# Fitting a nanobody to the PknB PASTA domain

A proline sits just past the end of a strand in the PASTA domain of PknB, a serine/threonine-protein kinase from Mycolicibacterium smegmatis. Its rigid, nonpolar ring belongs to a stretch of alternating serines and prolines on this domain, the target for a 126-residue nanobody.

Target sequence: GPEQALVPDVAGLTPTQARQKLKDAGFEKFRESPSPSTPEQKGRVLATNPQANQTAAIINEITIVVGA

Starting nanobody sequence: EVQLLESGGGEVQPGGSLRLSCAASGFTLSKYIMSWYRQAPGKQREWVSTITTSGITVYAESVKGRFTISRDNAKNTLYLQMSSLRAEDTAVYYCAAYAYYVDEDGDVYVSPFDYWGQGTLVTVKP

Backbone model:
Amino acid sequence: GPEQALVPDVAGLTPTQARQKLKDAGFEKFRESPSPSTPEQKGRVLATNPQANQTAAIINEITIVVGA
Amino acid sequence: EVQLLESGGGEVQPGGSLRLSCAASGFTLSKYIMSWYRQAPGKQREWVSTITTSGITVYAESVKGRFTISRDNAKNTLYLQMSSLRAEDTAVYYCAAYAYYVDEDGDVYVSPFDYWGQGTLVTVKP
Repeated sequence: GPEQALVPDVAGLTPTQARQKLKDAGFEKFRESPSPSTPEQKGRVLATNPQANQTAAIINEITIVVGA
Repeated sequence: EVQLLESGGGEVQPGGSLRLSCAASGFTLSKYIMSWYRQAPGKQREWVSTITTSGITVYAESVKGRFTISRDNAKNTLYLQMSSLRAEDTAVYYCAAYAYYVDEDGDVYVSPFDYWGQGTLVTVKP
């Protein structure tokens, strides 16, 4: 079956830092999605899908929700 | 006619729970990014929580772990389950719909639609 890895927790990081941490864990496909946020969270990762600490195939696209 | 109608507000003791509902009519709720906002007297409206079109949920830090956003697409209704309520949660709560999403190809879409409900009051007693 497809190779799998644990999704690291990237909440609070910038999108660039989050992509790098996800790449280090083996993931290669990323998409950003905006969400309203507090001023403190603006420009920072709020969540991913698949979620942090879940196992996912490394070929899957990770959606990174970024505060706007 | 597009309408959002919030309900479920009321008075509650500190530490209590309430579930807010937002019934949508005139549009399909699941096609929009749906959010809850709140406004306390004398303060600016602040974002509380969002559920994306794909179902990803996000929260303001002040409510994380205490509030849960969800939706029931069959009922065309958005929910906010609130627990461990505090005096600072006292506010009028609004739901809002945004046609602002990222498709599977990564393209960002922004619609001119921006809908707000009338609000429902939550009072957490001192």

Nothing was measured in a laboratory: the structures were computed, and each effect was judged from the predicted interface. Residues are numbered sequentially along each chain, rather than by an antibody scheme, and every substitution was made in the binder.

## The binder's CDR2

The first trial made V58I in CDR2, the second of the nanobody's three recognition loops. Predicted binding strength seemed level with that of the starting design, which remained the best design so far. Isoleucine added one carbon to a branched side chain, but neither version could be placed reliably on the target.

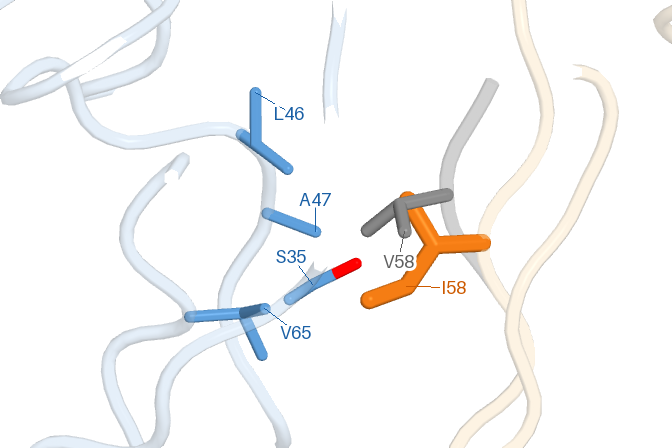
V58I is shown with the old side chain in gray, the new one in orange, and target S35, L46, A47 and V65 in blue. The close-ups each come from a single predicted structure, whose polar contacts are dashed; some don't hold up in repeat predictions, and the text doesn't count them.

Next door, T57W made the binder inferior to the starting design in predicted binding. A small hydroxyl-bearing residue became a bulky aromatic one. With the docking uncertain for both, no particular contact could be blamed.

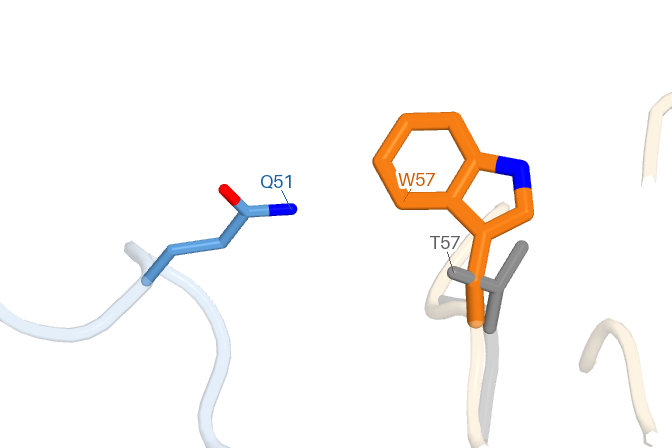
T57W is shown with target Q51.

When I56H was introduced, binding was predicted to weaken. A polar ring replaced a hydrocarbon side chain, and the nanobody still had no dependable position from which to read a cause.

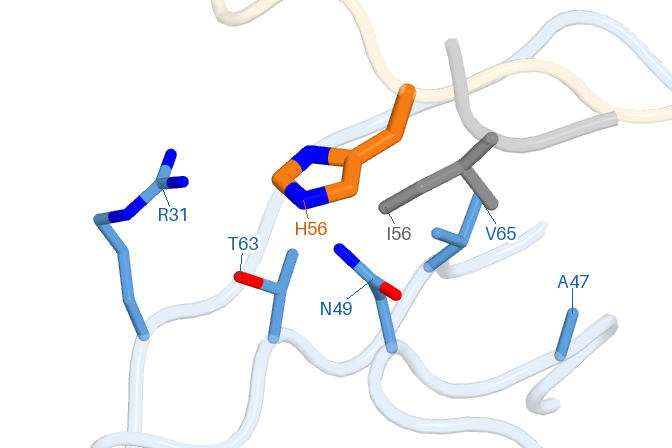
I56H is shown with target R31, A47, N49, T63 and V65.

T50L, at the start of CDR2, weakened modelled binding. Leucine removed a hydroxyl and added bulk, although the structures were too uncertain to show whether either mattered.

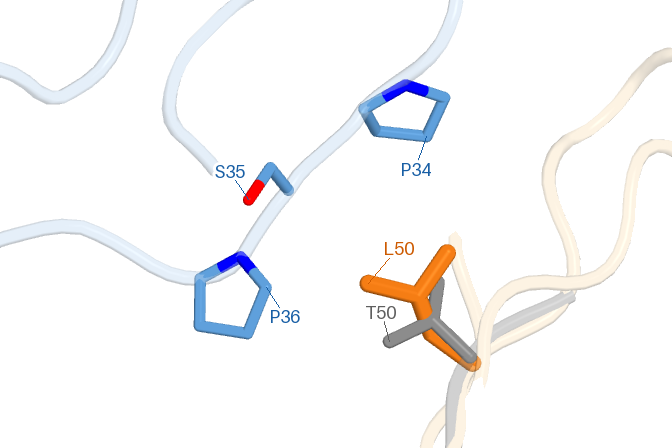
T50L is shown with target P34, S35 and P36, the old binder laid onto the new pose.

With T50N in place, computed binding was also weaker than for the starting design. The placement remained unsettled, but asparagine is polar, so polarity alone apparently could not stand in for threonine.

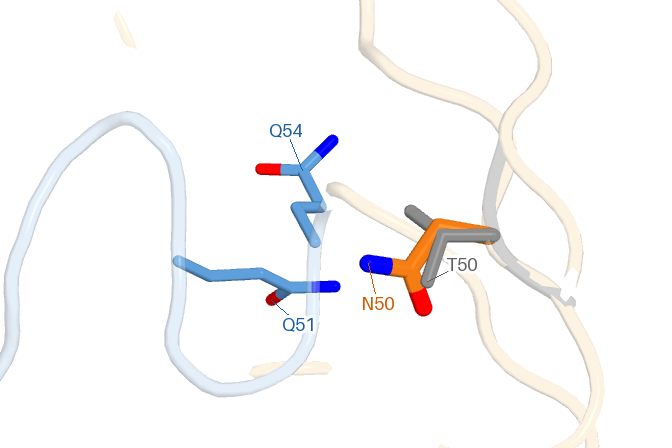
T50N is shown with target Q51 and Q54, the old binder overlaid on the new pose.

## CDR3, CDR2 and the target's serine-proline stretch

For Y100L, in CDR3, predicted binding strength seemed lower than for the starting design. A flat ring and its hydroxyl gave way to an aliphatic side chain, with no trustworthy contacts to explain the loss.

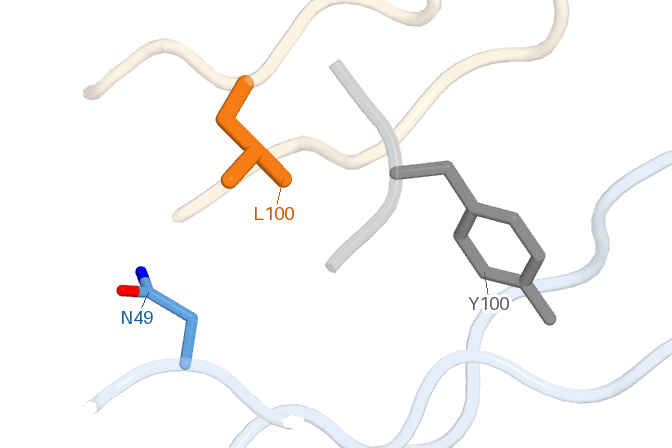
Y100L is shown with target N49, the old binder overlaid on the new pose.

Back in CDR2, I56S left the binder inferior to the starting design in modelled binding. Serine offered much less nonpolar surface than isoleucine, but this complex was also too poorly defined to interpret.

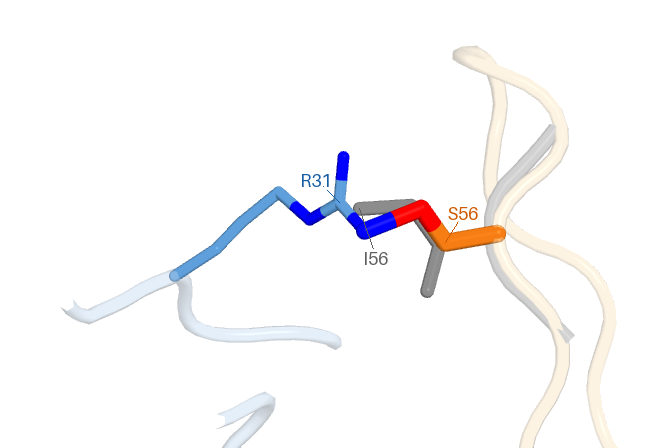
I56S is shown with target R31, the old binder overlaid on the new pose.

When V110L was introduced into CDR3, binding was predicted to improve. The nanobody now took up a credible position, with its L110 resting against target P34 and P36. Leucine reaches farther than valine, which plausibly let it cover these nonpolar rings. V110L was carried forward as the best design so far.

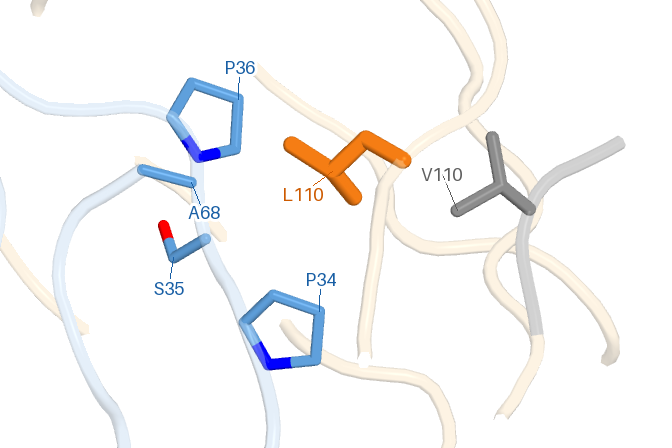
V110L is shown with target P34, S35, P36 and A68, the old binder overlaid on the new pose.

On that background, T50Y in CDR2 greatly weakened predicted binding. Binder T50 had lain against target S35 and formed a hydrogen bond to it, whereas the tyrosine variant lost any reliable placement. Leucine, asparagine and tyrosine are all larger than threonine, so their results together suggested limited room here.

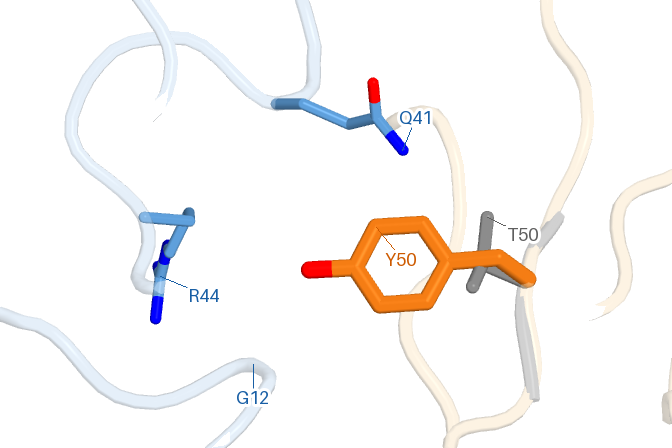
T50Y is shown with target G12, Q41 and R44, the old binder overlaid on the new pose.

## CDR2 and the target's strands

With I56S in place, this time alongside V110L, computed binding was weaker than for the best design so far. Binder I56 had spanned target N49, T63 and V65. Serine kept only N49, to which it formed a hydrogen bond. Elsewhere, binder Y37 met target P36 and binder T52 met target S33, but these gains apparently did not repay the lost packing. A new hydrogen bond often adds little, because both partners must first give up bonds to water.

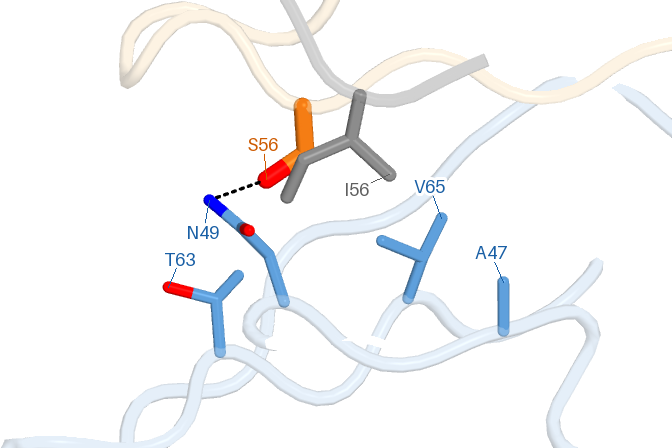
I56S is shown with target A47, N49, T63 and V65.

For V58Y, predicted binding strength seemed far lower than for the best design so far. Binder V58 had nestled against target L46 and V65, a hydrophobic patch on the strands. With tyrosine, the nanobody no longer docked convincingly, perhaps because the ring could not fit where valine had.

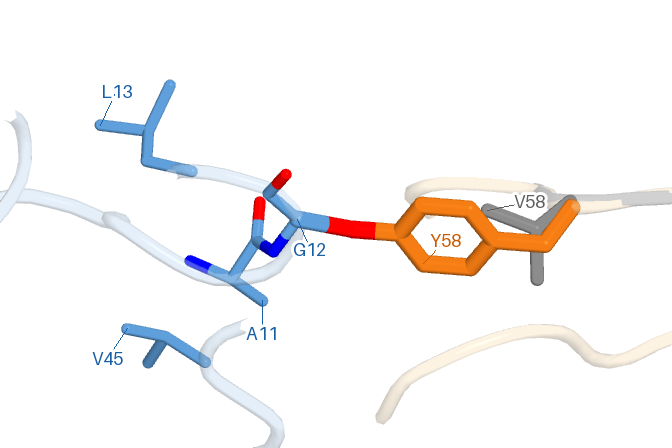
V58Y is shown with target A11, G12, L13 and V45, the old binder overlaid on the new pose.

S54E made the binder superior to the best design so far in predicted binding. Binder S54 had lacked a consistent partner on the target, while glutamate formed a salt bridge with target R31. Its extra length and negative charge probably allowed it to engage the positive arginine. The best design so far became S54E+V110L.

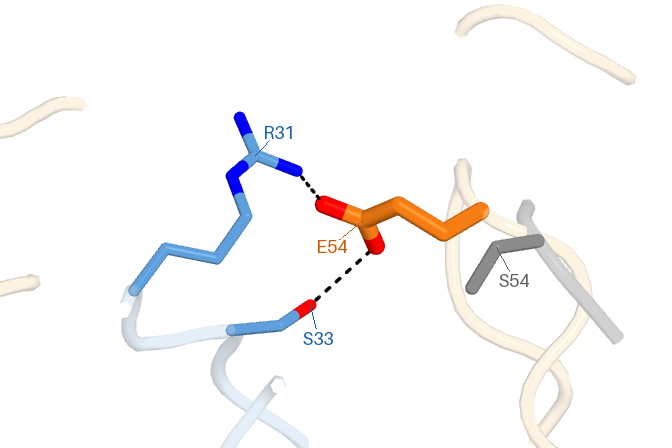
S54E is shown with target R31 and S33.

## Around the target's prolines and V65

When I33V was introduced into CDR1, binding was expected to stay about the same. Binder I33 had pressed against target P34, whereas the shorter valine only grazed target P34, S35 and P36. Binder Y100 also lost its contact with target P34. This part of the interface seemed to tolerate looser packing, but I33 was retained.

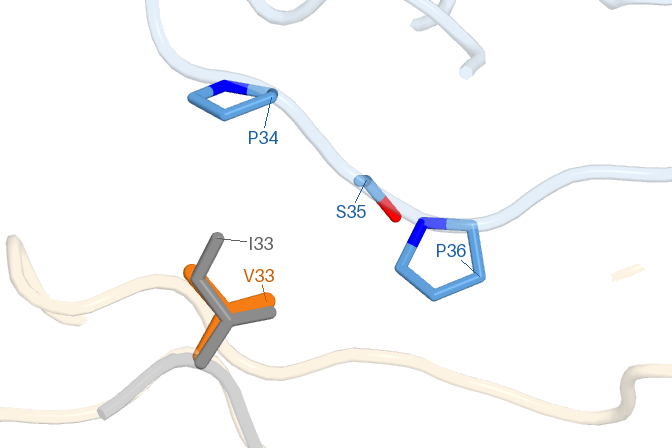
I33V is shown with target P34, S35 and P36.

T52L, in CDR2, strengthened modelled binding. Both threonine and leucine leaned on target V65, and binder L110 lost a contact with target A68, so the contacts alone did not explain the gain. One possibility is that a wholly nonpolar side chain suited the valine better than one bearing a hydroxyl. T52L+S54E+V110L became the best design so far.

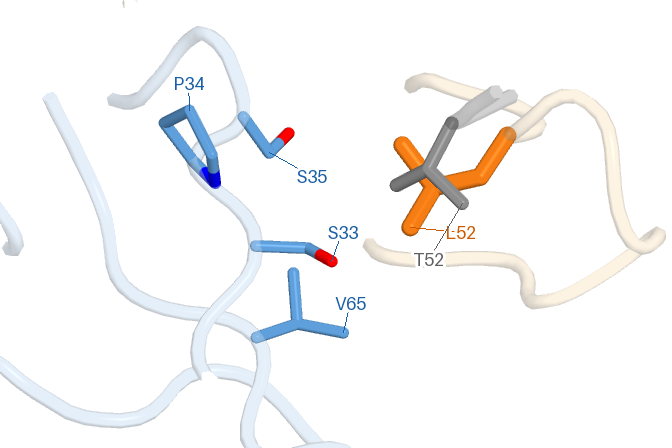
T52L is shown with target S33, P34, S35 and V65.

With I56V in place, predicted binding was probably weaker than for the best design so far. Valine still touched target N49 and V65 but no longer reached target T63. Together with the serine and histidine results, this suggested that the position needed both the length and the nonpolar character of isoleucine, which stayed.

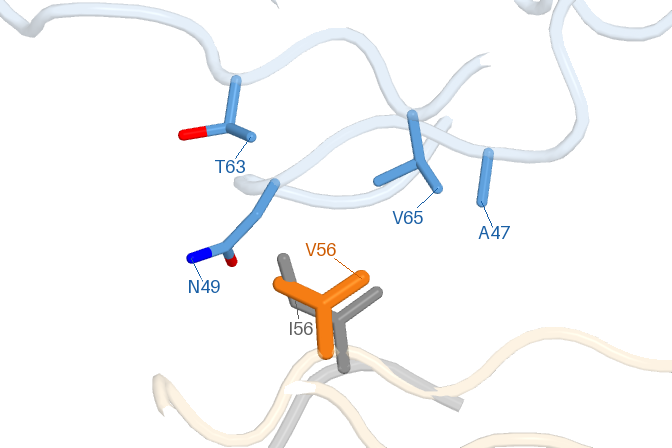
I56V is shown with target A47, N49, T63 and V65.

For Y98F, in CDR3, computed binding strength seemed level with the best design so far. Either ring sat against target P36, implying that the hydroxyl was dispensable there, as aromatic faces commonly pair well with proline. Binder L52 gained a contact with target S35, while binder E54 lost its salt bridge with target R31. These shifts may have offset each other, and Y98 was kept.

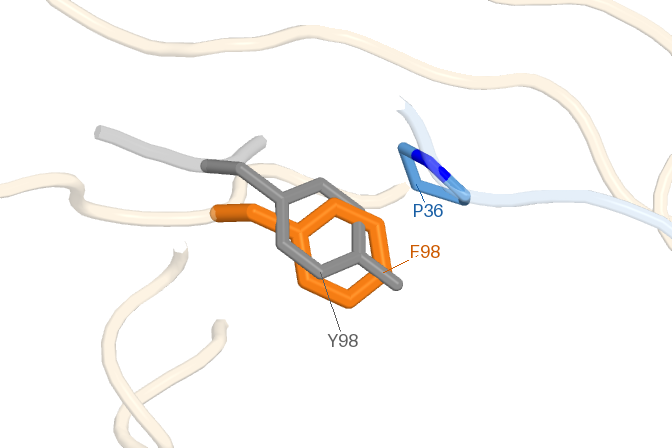
Y98F is shown with target P36.

V58L, in CDR2, made the binder inferior to the best design so far in predicted binding. Valine had touched target L46 and V65, but leucine held only L46. Binder I56 traded target T63 for Q51, binder T50 lost target P36, and the salt bridge from binder E54 to target R31 disappeared, although binder Y100 gained target S33. Leucine branches farther from the backbone than valine, and that shape may have nudged CDR2 out of position.

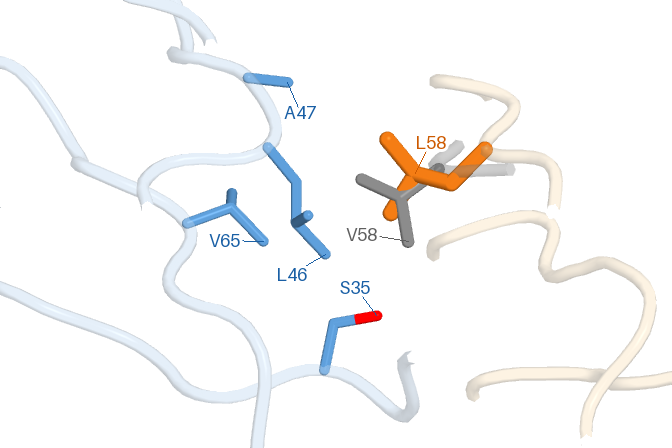
V58L is shown with target S35, L46, A47 and V65.

## The whole interface

The best design overall was T52L+S54E+V110L. It was predicted to bind far better than the starting nanobody, with moderate confidence in the modelled interface.

Final nanobody sequence: EVQLLESGGGEVQPGGSLRLSCAASGFTLSKYIMSWYRQAPGKQREWVSTILTEGITVYAESVKGRFTISRDNAKNTLYLQMSSLRAEDTAVYYCAAYAYYVDEDGDVYLSPFDYWGQGTLVTVKP

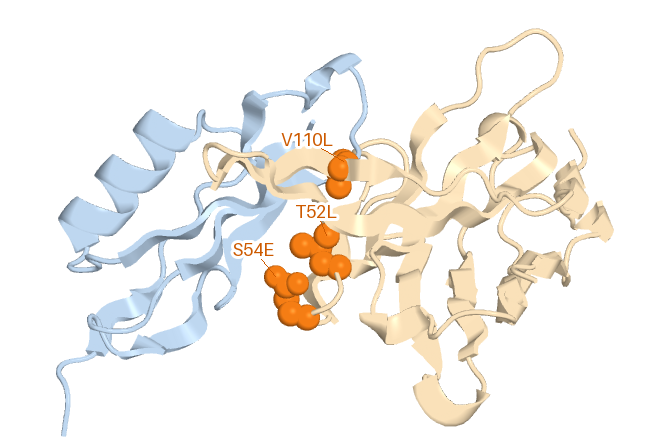
The final complex is shown with the target in pale blue, the binder in pale orange, and the side chains that differ from the start as orange spheres.

Against this target, the predictions favored covering the prolines with aromatic and aliphatic side chains. Binder Y100 and V108 met target P34, binder L110 stretched across target P34, S35 and P36, and either tyrosine or phenylalanine at binder position 98 served against target P36. The binder's framework residue W47, which was never varied, lay along target P36, S37 and T38.

On the strands, the predictions favored closely fitted hydrocarbon side chains from CDR2: leucine at 52, isoleucine at 56 and valine at 58, all converging on target V65. Isoleucine at 58 was neutral, though tried only before the docking had settled. Beside this cluster, glutamate at binder position 54 supplied a charged partner for target R31.

The predictions argued against enlarging binder T50, which ended up against target P36. They also disfavored a shorter or polar residue at binder position 56, tyrosine or leucine at 58 and, on less certain structural evidence, leucine at 100. Added hydrophobic bulk was favored only at particular positions: the same change from valine to leucine improved predicted binding at 110 and weakened it at 58.